Researcher: The target, a thioredoxin-like protein from Bacillales, has this sequence: MKPIRYMLLGFLAIIIFSGCSKSSKEFIEELKPQHSNYKLHLFYTDGSTPYNEMNEVQVFINSSPVFKDNITEMNGHDYSERLNKKLKKLGITTYPMYVLMNKDGVVYKSPYLSEMKSLIKQELKLN

The starting minibinder is: MKKRYEVKLGDYTVDVELYKKDDNVMLFIFVDYDEMSKELRELIREFKRKVRKENPDLFAFTEIR

A model of the two together, with the target as the first chain:
């Protein structure tokens, strides 16, 4: 009786640890910038490369040396079921979603590029 | 206007695409989520740095699938 209960609890604990806490912490650390003050992310759902959105982002960042010097990395993430729980922990529930990160975590998030541009201007101009 | 080619980064090969719209050129790097190791992530980051150093207005966008 007792050995069977302990084996089931141990098996269940292994599954839980394998699926949840390590992956989420590691995922968040991978989103943070390493060589610049900020990193910009786009999360989307349709498997189509966001050419128009990235064109607007590149034009915006190139419009000022302040933006160019502070935002040097950009990643896109195609939405999947395996990321759903991790994305919800970051408050990413609407797609597409733009996310600005610094070394401490999420600074801003917005589903609208125009809003993200304004937030970046506020973040970098007022500093 | 799109041109695709492969880039060797260490022991990895990644698909890369140059995309031009108007006077703006962009570089896209395609990686599967399951193939993204810590080593590959660092190699991509260094590649992006080198591209940016040689082409200051060119962002390399990494698309993780």
């Amino acid at each position: 009786m007792k050995p069977i209960r302990y084996m089931l609890l141990g098996f269940l604990a292994i599954i839980i640890f394998s699926g949840c806490s390590k992956s989420s912490k590691e995922f968040i650390e991978e989103l943070k910038p390493q060589h610049s003050n900020y990193k910009l992310h786009l999360f989307y759902t349709d498997g189509s490369t966001p050419y128009n959105e990235m064109n607007e982002v590149q034009v915006f960042i190139n419009s000022s040396p302040v933006f160019k010097d502070n935002i040097t990395e950009m990643n896109g993430h195609d939405y999947s079921e395996r990321l759903n729980k991790k994305l919800k922990k970051l408050g990413i529930t609407t797609y597409p979603m733009y996310v600005l990160m610094n070394k401490d975590g999420v600074v801003y998030k917005s589903p609208y590029l125009s809003e993200m541009k304004s937030l970046i201007k506020q973040e970098l101009k007022l500093n | 206007m799109k041109k695709r080619y492969e880039v060797k980064l260490g022991d990895y090969t990644v698909d890369v695409e140059l995309y031009k719209k108007d006077d703006n050129v962009m570089l896209f790097i395609f990686v599967d989520y399951d193939e993204m190791s810590k080593e590959l992530r660092e190699l991509i980051r260094e590649f992006k740095r080198k591209v940016r150093k040689e082409n200051p207005d060119l962002f390399a966008f990494t698309e993780i699938r």

Where do they meet?

Modeller: The binder's fourth strand pairs with the target's backbone at M74, G76 and D78. Its other strands face the target helix bearing Y51, M54 and Q58, and its own helix lies near the target's Q34, K39 and E73. All structures and binding effects here are computed, not measured.

Researcher: What do K21L and L58Y do?

Modeller: Predicted binding is reduced. Binder L21 touches target N52 and N55 but cannot make the lysine's hydrogen bond to N52. Binder position 58 only grazes the target with either side chain.

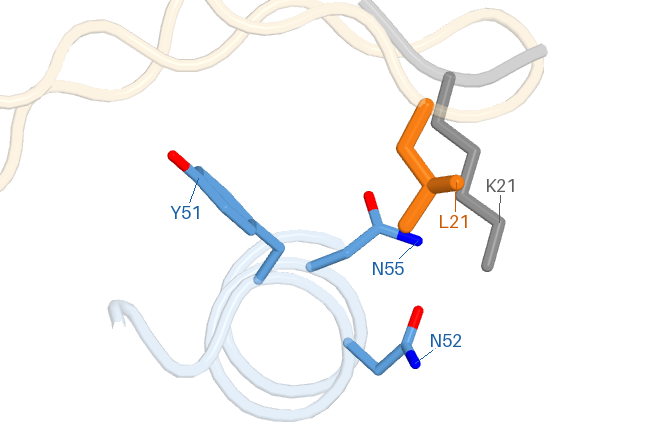
K21L beside target Y51, N52 and N55, with the old side chain gray, the new one orange and target residues blue. These views use one predicted model apiece and draw its polar contacts as dashes; a bond that most other predictions lack is treated as absent in the text.

Researcher: And K2R with E17F?

Modeller: Predicted binding is greatly reduced. Both binder residues originally lie against target Y51, with E17 hydrogen-bonding to it. R2 hardly reaches the ring and F17 makes no lasting contact, suggesting that this tyrosine needs a polar partner.

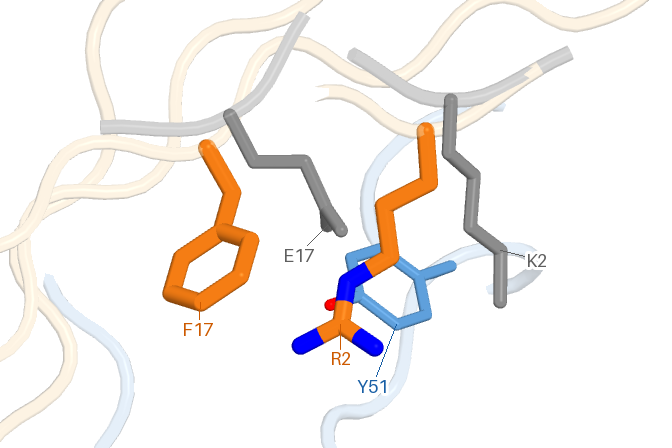
E17F and K2R near target Y51.

Researcher: What about K21E and F59Y?

Modeller: This mutant has reduced predicted binding. Binder E21 loses the bond to target N52, while Y59 shifts from target T72 toward M74. Both replacements of K21 forfeit that bond, a possible shared cause.

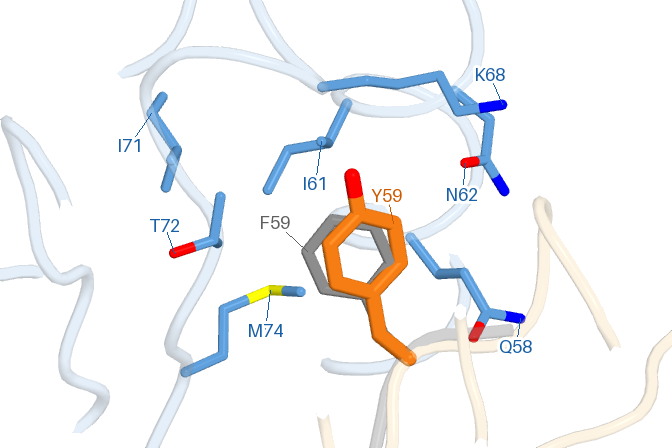
F59Y among target Q58, I61, T72 and M74.

Researcher: How do Y33E and E63I fare?

Modeller: Predicted binding is improved, and this becomes the parent sequence. Binder residue 33 trades contact with target R82 and L83 for a hydrogen bond to S80. Residue 63 gives up hydrogen bonds to target Y44 and T49 and sits lightly among Y44, P50, M54 and G76. Removing a charge from this largely nonpolar spot may help, though either mutation could be responsible.

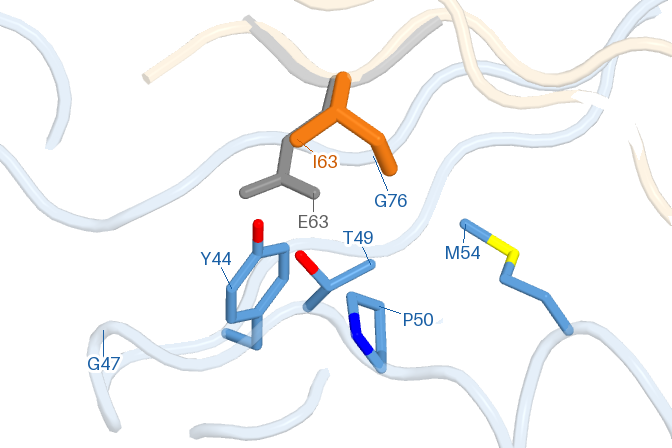
E63I beside target Y44, T49, P50 and M54.

Researcher: On that parent, R52Q and P56S?

Modeller: Predicted binding is essentially unchanged, so the parent stays. Binder Q52 hydrogen-bonds to the backbone of target T72, which arginine only skims, and position 56 remains peripheral.

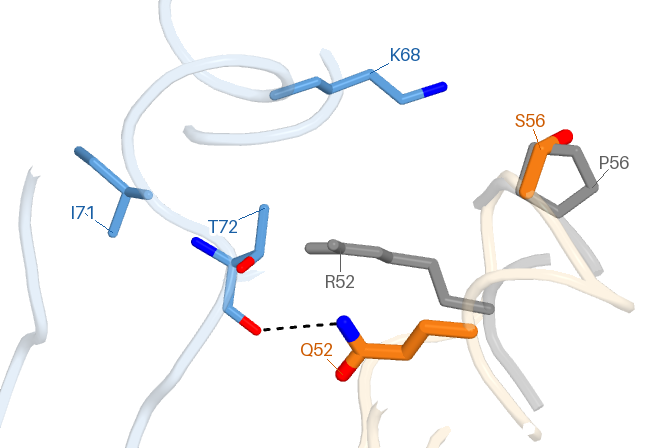
R52Q and P56S near target K68, I71 and T72.

Researcher: M26K with I63F?

Modeller: They sharply reduce predicted binding, despite adding contacts. Binder K26 hydrogen-bonds to target N55 and Q58, but binder N24 loses both bonds. F63 presses more closely than isoleucine on target Y44, P50 and M54. The ring may crowd that spot, or burying lysine beside M54 may be costly.

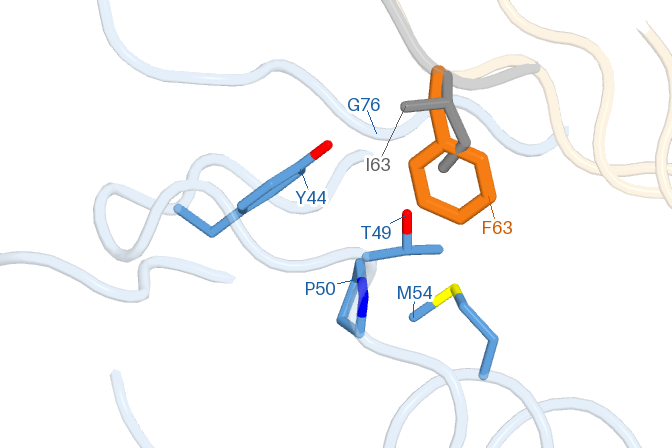
I63F against target Y44, T49, P50 and M54.

Researcher: E42N and I64S?

Modeller: Predicted binding is reduced, and the contacts hardly explain it. Binder residue 42 loses only a glancing touch on target Q34, and S64 keeps the backbone bonds to target G76 and D78. Serine's weaker preference for strands might matter.

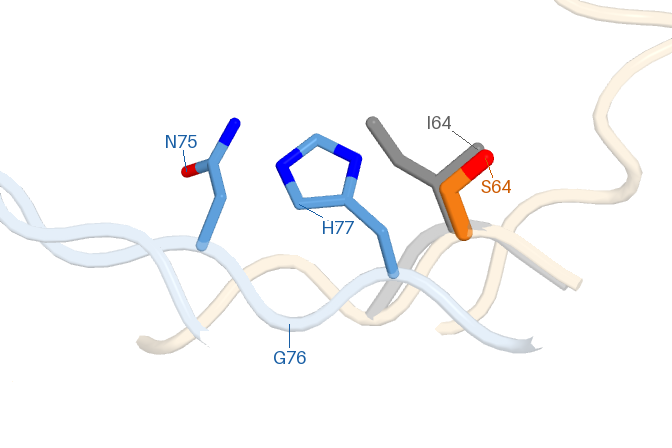
I64S alongside target N75, G76 and H77.

Researcher: What happens with F28L and R41H?

Modeller: The prediction is reduced binding. Binder F28 spans target T49, Y51 and M54, whereas leucine reaches only Y51, so the broad ring probably fits better. Binder position 41 has little contact before or after.

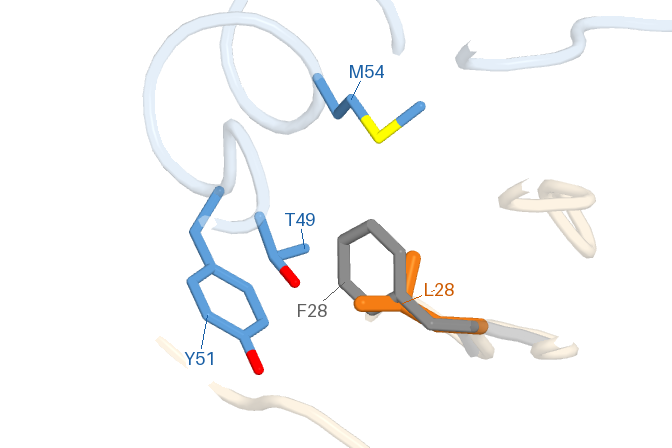
F28L facing target T49, Y51 and M54.

Researcher: And R41V with T62F?

Modeller: Here predicted binding is reduced. Binder V41, like arginine, just brushes target E30. F62 keeps the strand pairing and adds contact with target E30 and N75, but binder K48 loses its bond to target M74. These polar surroundings may suit a ring poorly.

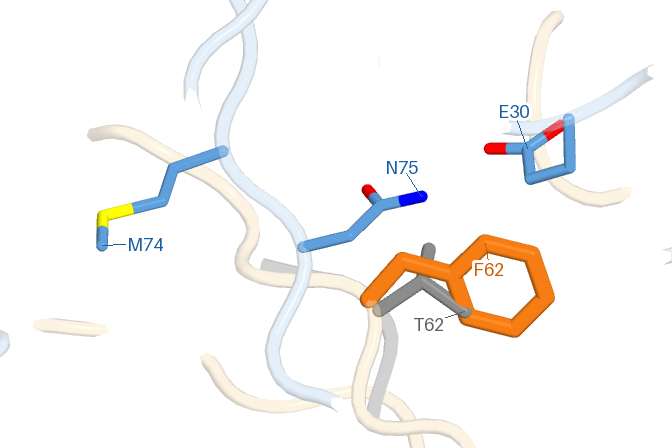
T62F near target E30, M74 and N75, with the old binder laid onto the new pose.

Researcher: R52E and I63V?

Modeller: Predicted binding is reduced by a large margin. Binder E52 loses touch with the target, and the shorter V63 no longer reaches target P50 or M54. Valine may underfill the spot, although the charge reversal could also contribute.

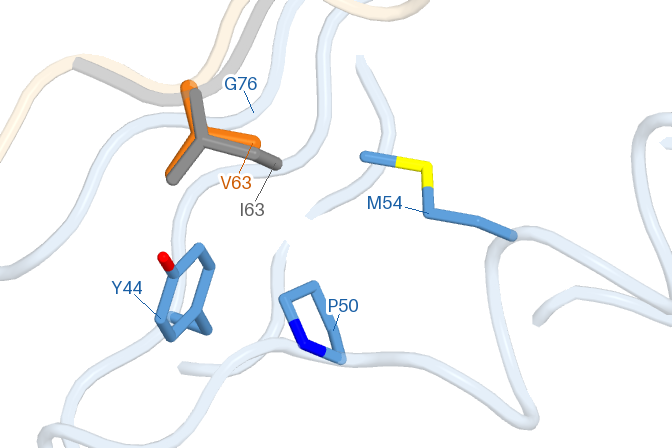
I63V with target Y44, P50, M54 and G76.

Researcher: K2E and L58M?

Modeller: These leave predicted binding about the same. Binder E2 lets go of target Y51, and M58 stays marginal. Since that contact seems dispensable, E17F is the likelier cause of the drop with K2R and E17F.

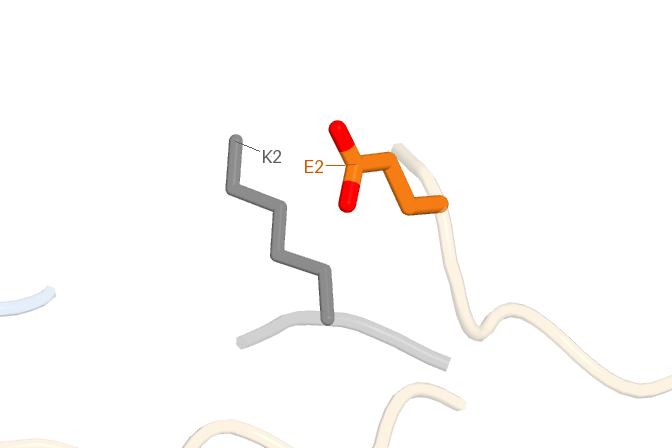
K2E, with the old binder laid onto the new pose and no target residue close enough to draw.

Researcher: What of K48Q with L58Y?

Modeller: Predicted binding is reduced. Binder K48 hydrogen-bonds to target N75 and the backbone of M74, and the shorter glutamine does neither. That is a plausible cause, but L58Y, though scarcely in contact, appears in both this and an earlier setback.

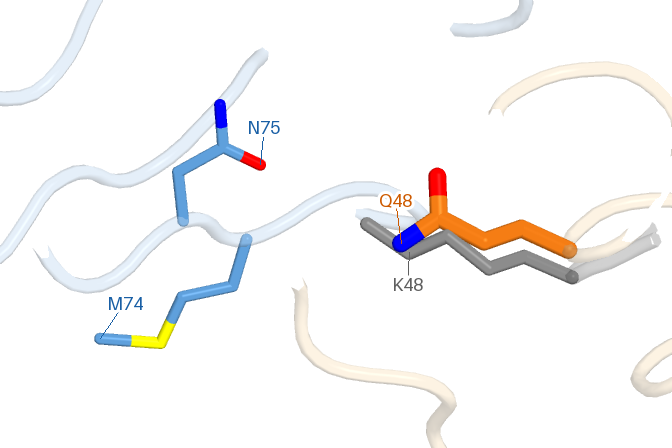
K48Q near target M74 and N75.

Researcher: R45V and R65Q?

Modeller: Predicted binding holds steady. Binder V45 still touches target Q34, but sheds both a salt bridge to E73 and a like-charge encounter with K39, which may cancel out. Binder position 65 stays on the fringe.

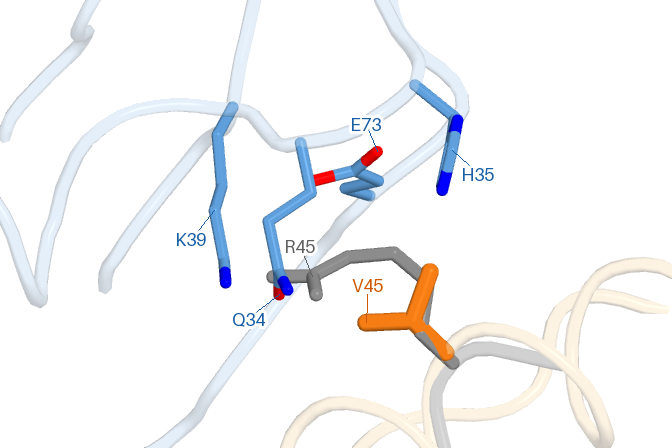
R45V among target Q34, H35, K39 and E73.

Researcher: F30K and F61Y?

Modeller: Together they reduce predicted binding. Binder K30 adds a hydrogen bond to target T49, and Y61 adds bonds to target Q58 and the M54 backbone. These may not repay burying polar groups where phenylalanines sat.

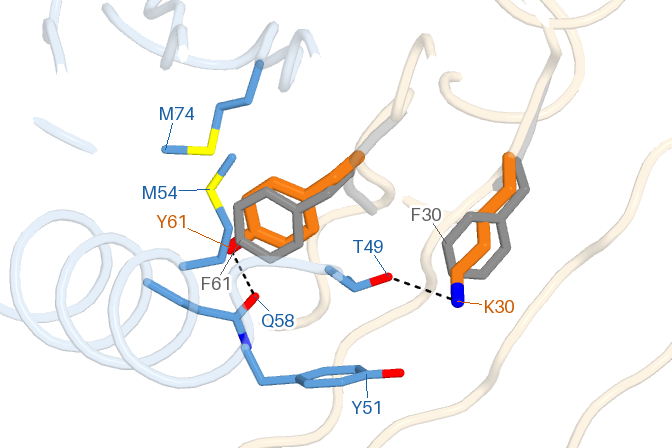
F61Y and F30K near target T49, M54, Q58 and M74.

Researcher: N24E and T62K?

Modeller: Predicted binding is severely reduced, and no reliable pose emerges. In the parent, binder N24 hydrogen-bonds to target N55 and Q58, and T62 pairs with the target's strand. Charge may disturb either place, but the new contacts are unknown.

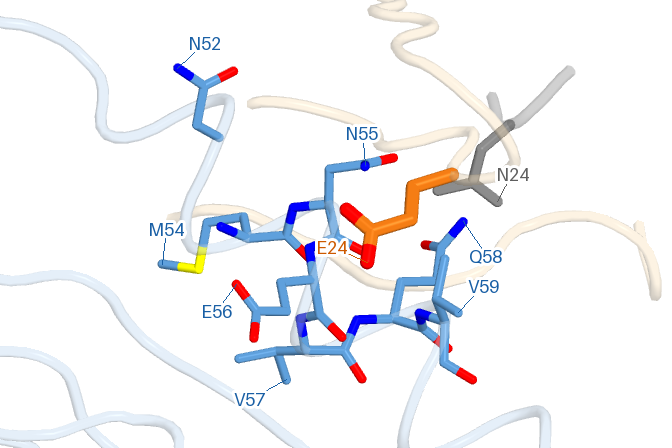
N24E near target N55, Q58 and V59, with the mutant laid onto the parent's pose.

Researcher: R45E and F61I?

Modeller: This pair improves predicted binding and becomes the parent sequence. Binder E45 forms a salt bridge with target K39, which should repel arginine, though it now sits near the like charge of E73. The binder's I61 keeps contact with target M54 and M74, exchanging Q58 for N75. A compact hydrophobic residue may fit better between these methionines, but neither mutation is isolated.

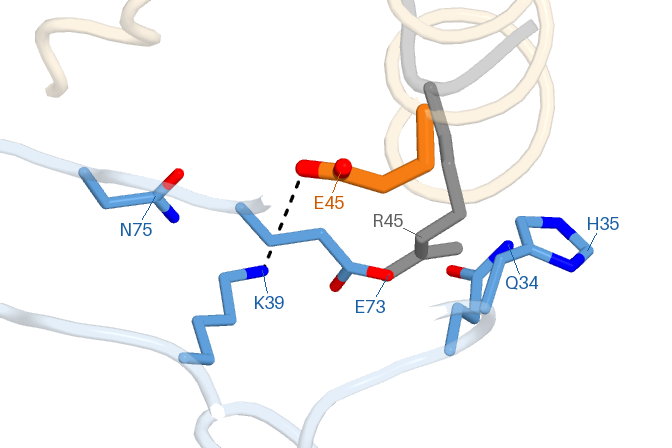
R45E among target Q34, K39 and E73.

Researcher: Which design is best overall?

Modeller: The one carrying Y33E, E63I, R45E and F61I, with far better predicted binding than the start and a confidently modelled interface: MKKRYEVKLGDYTVDVELYKKDDNVMLFIFVDEDEMSKELRELIEEFKRKVRKENPDLFAITIIR

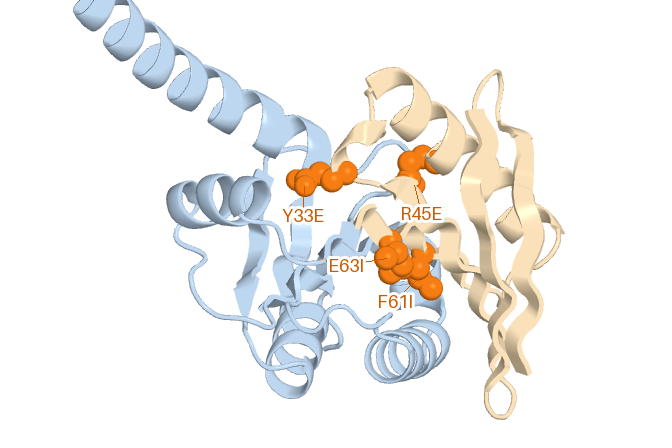
The final complex, with the target pale blue, the binder pale orange and the side chains changed from the start as orange spheres.

Researcher: So what does this target want?

Modeller: The predictions favor backbone pairing from binder T62 and I64 to target M74, G76 and D78, flanked by hydrophobic side chains: isoleucine at binder 61 and 63, methionine at 26 and phenylalanine at 28, 30 and 59. Around that core they favor polar partners, with binder E17 meeting target Y51, K21 meeting N52, N24 meeting N55, E33 meeting S80, E45 meeting K39 and K48 meeting N75.

They disfavor mutants that put lysine or a hydroxyl into the core, enlarge or shrink binder I63, replace T62 with a large side chain, or put tyrosine at binder 58. Because the mutations come in pairs, each preference is an inference, and extra contacts alone do not ensure better predicted binding.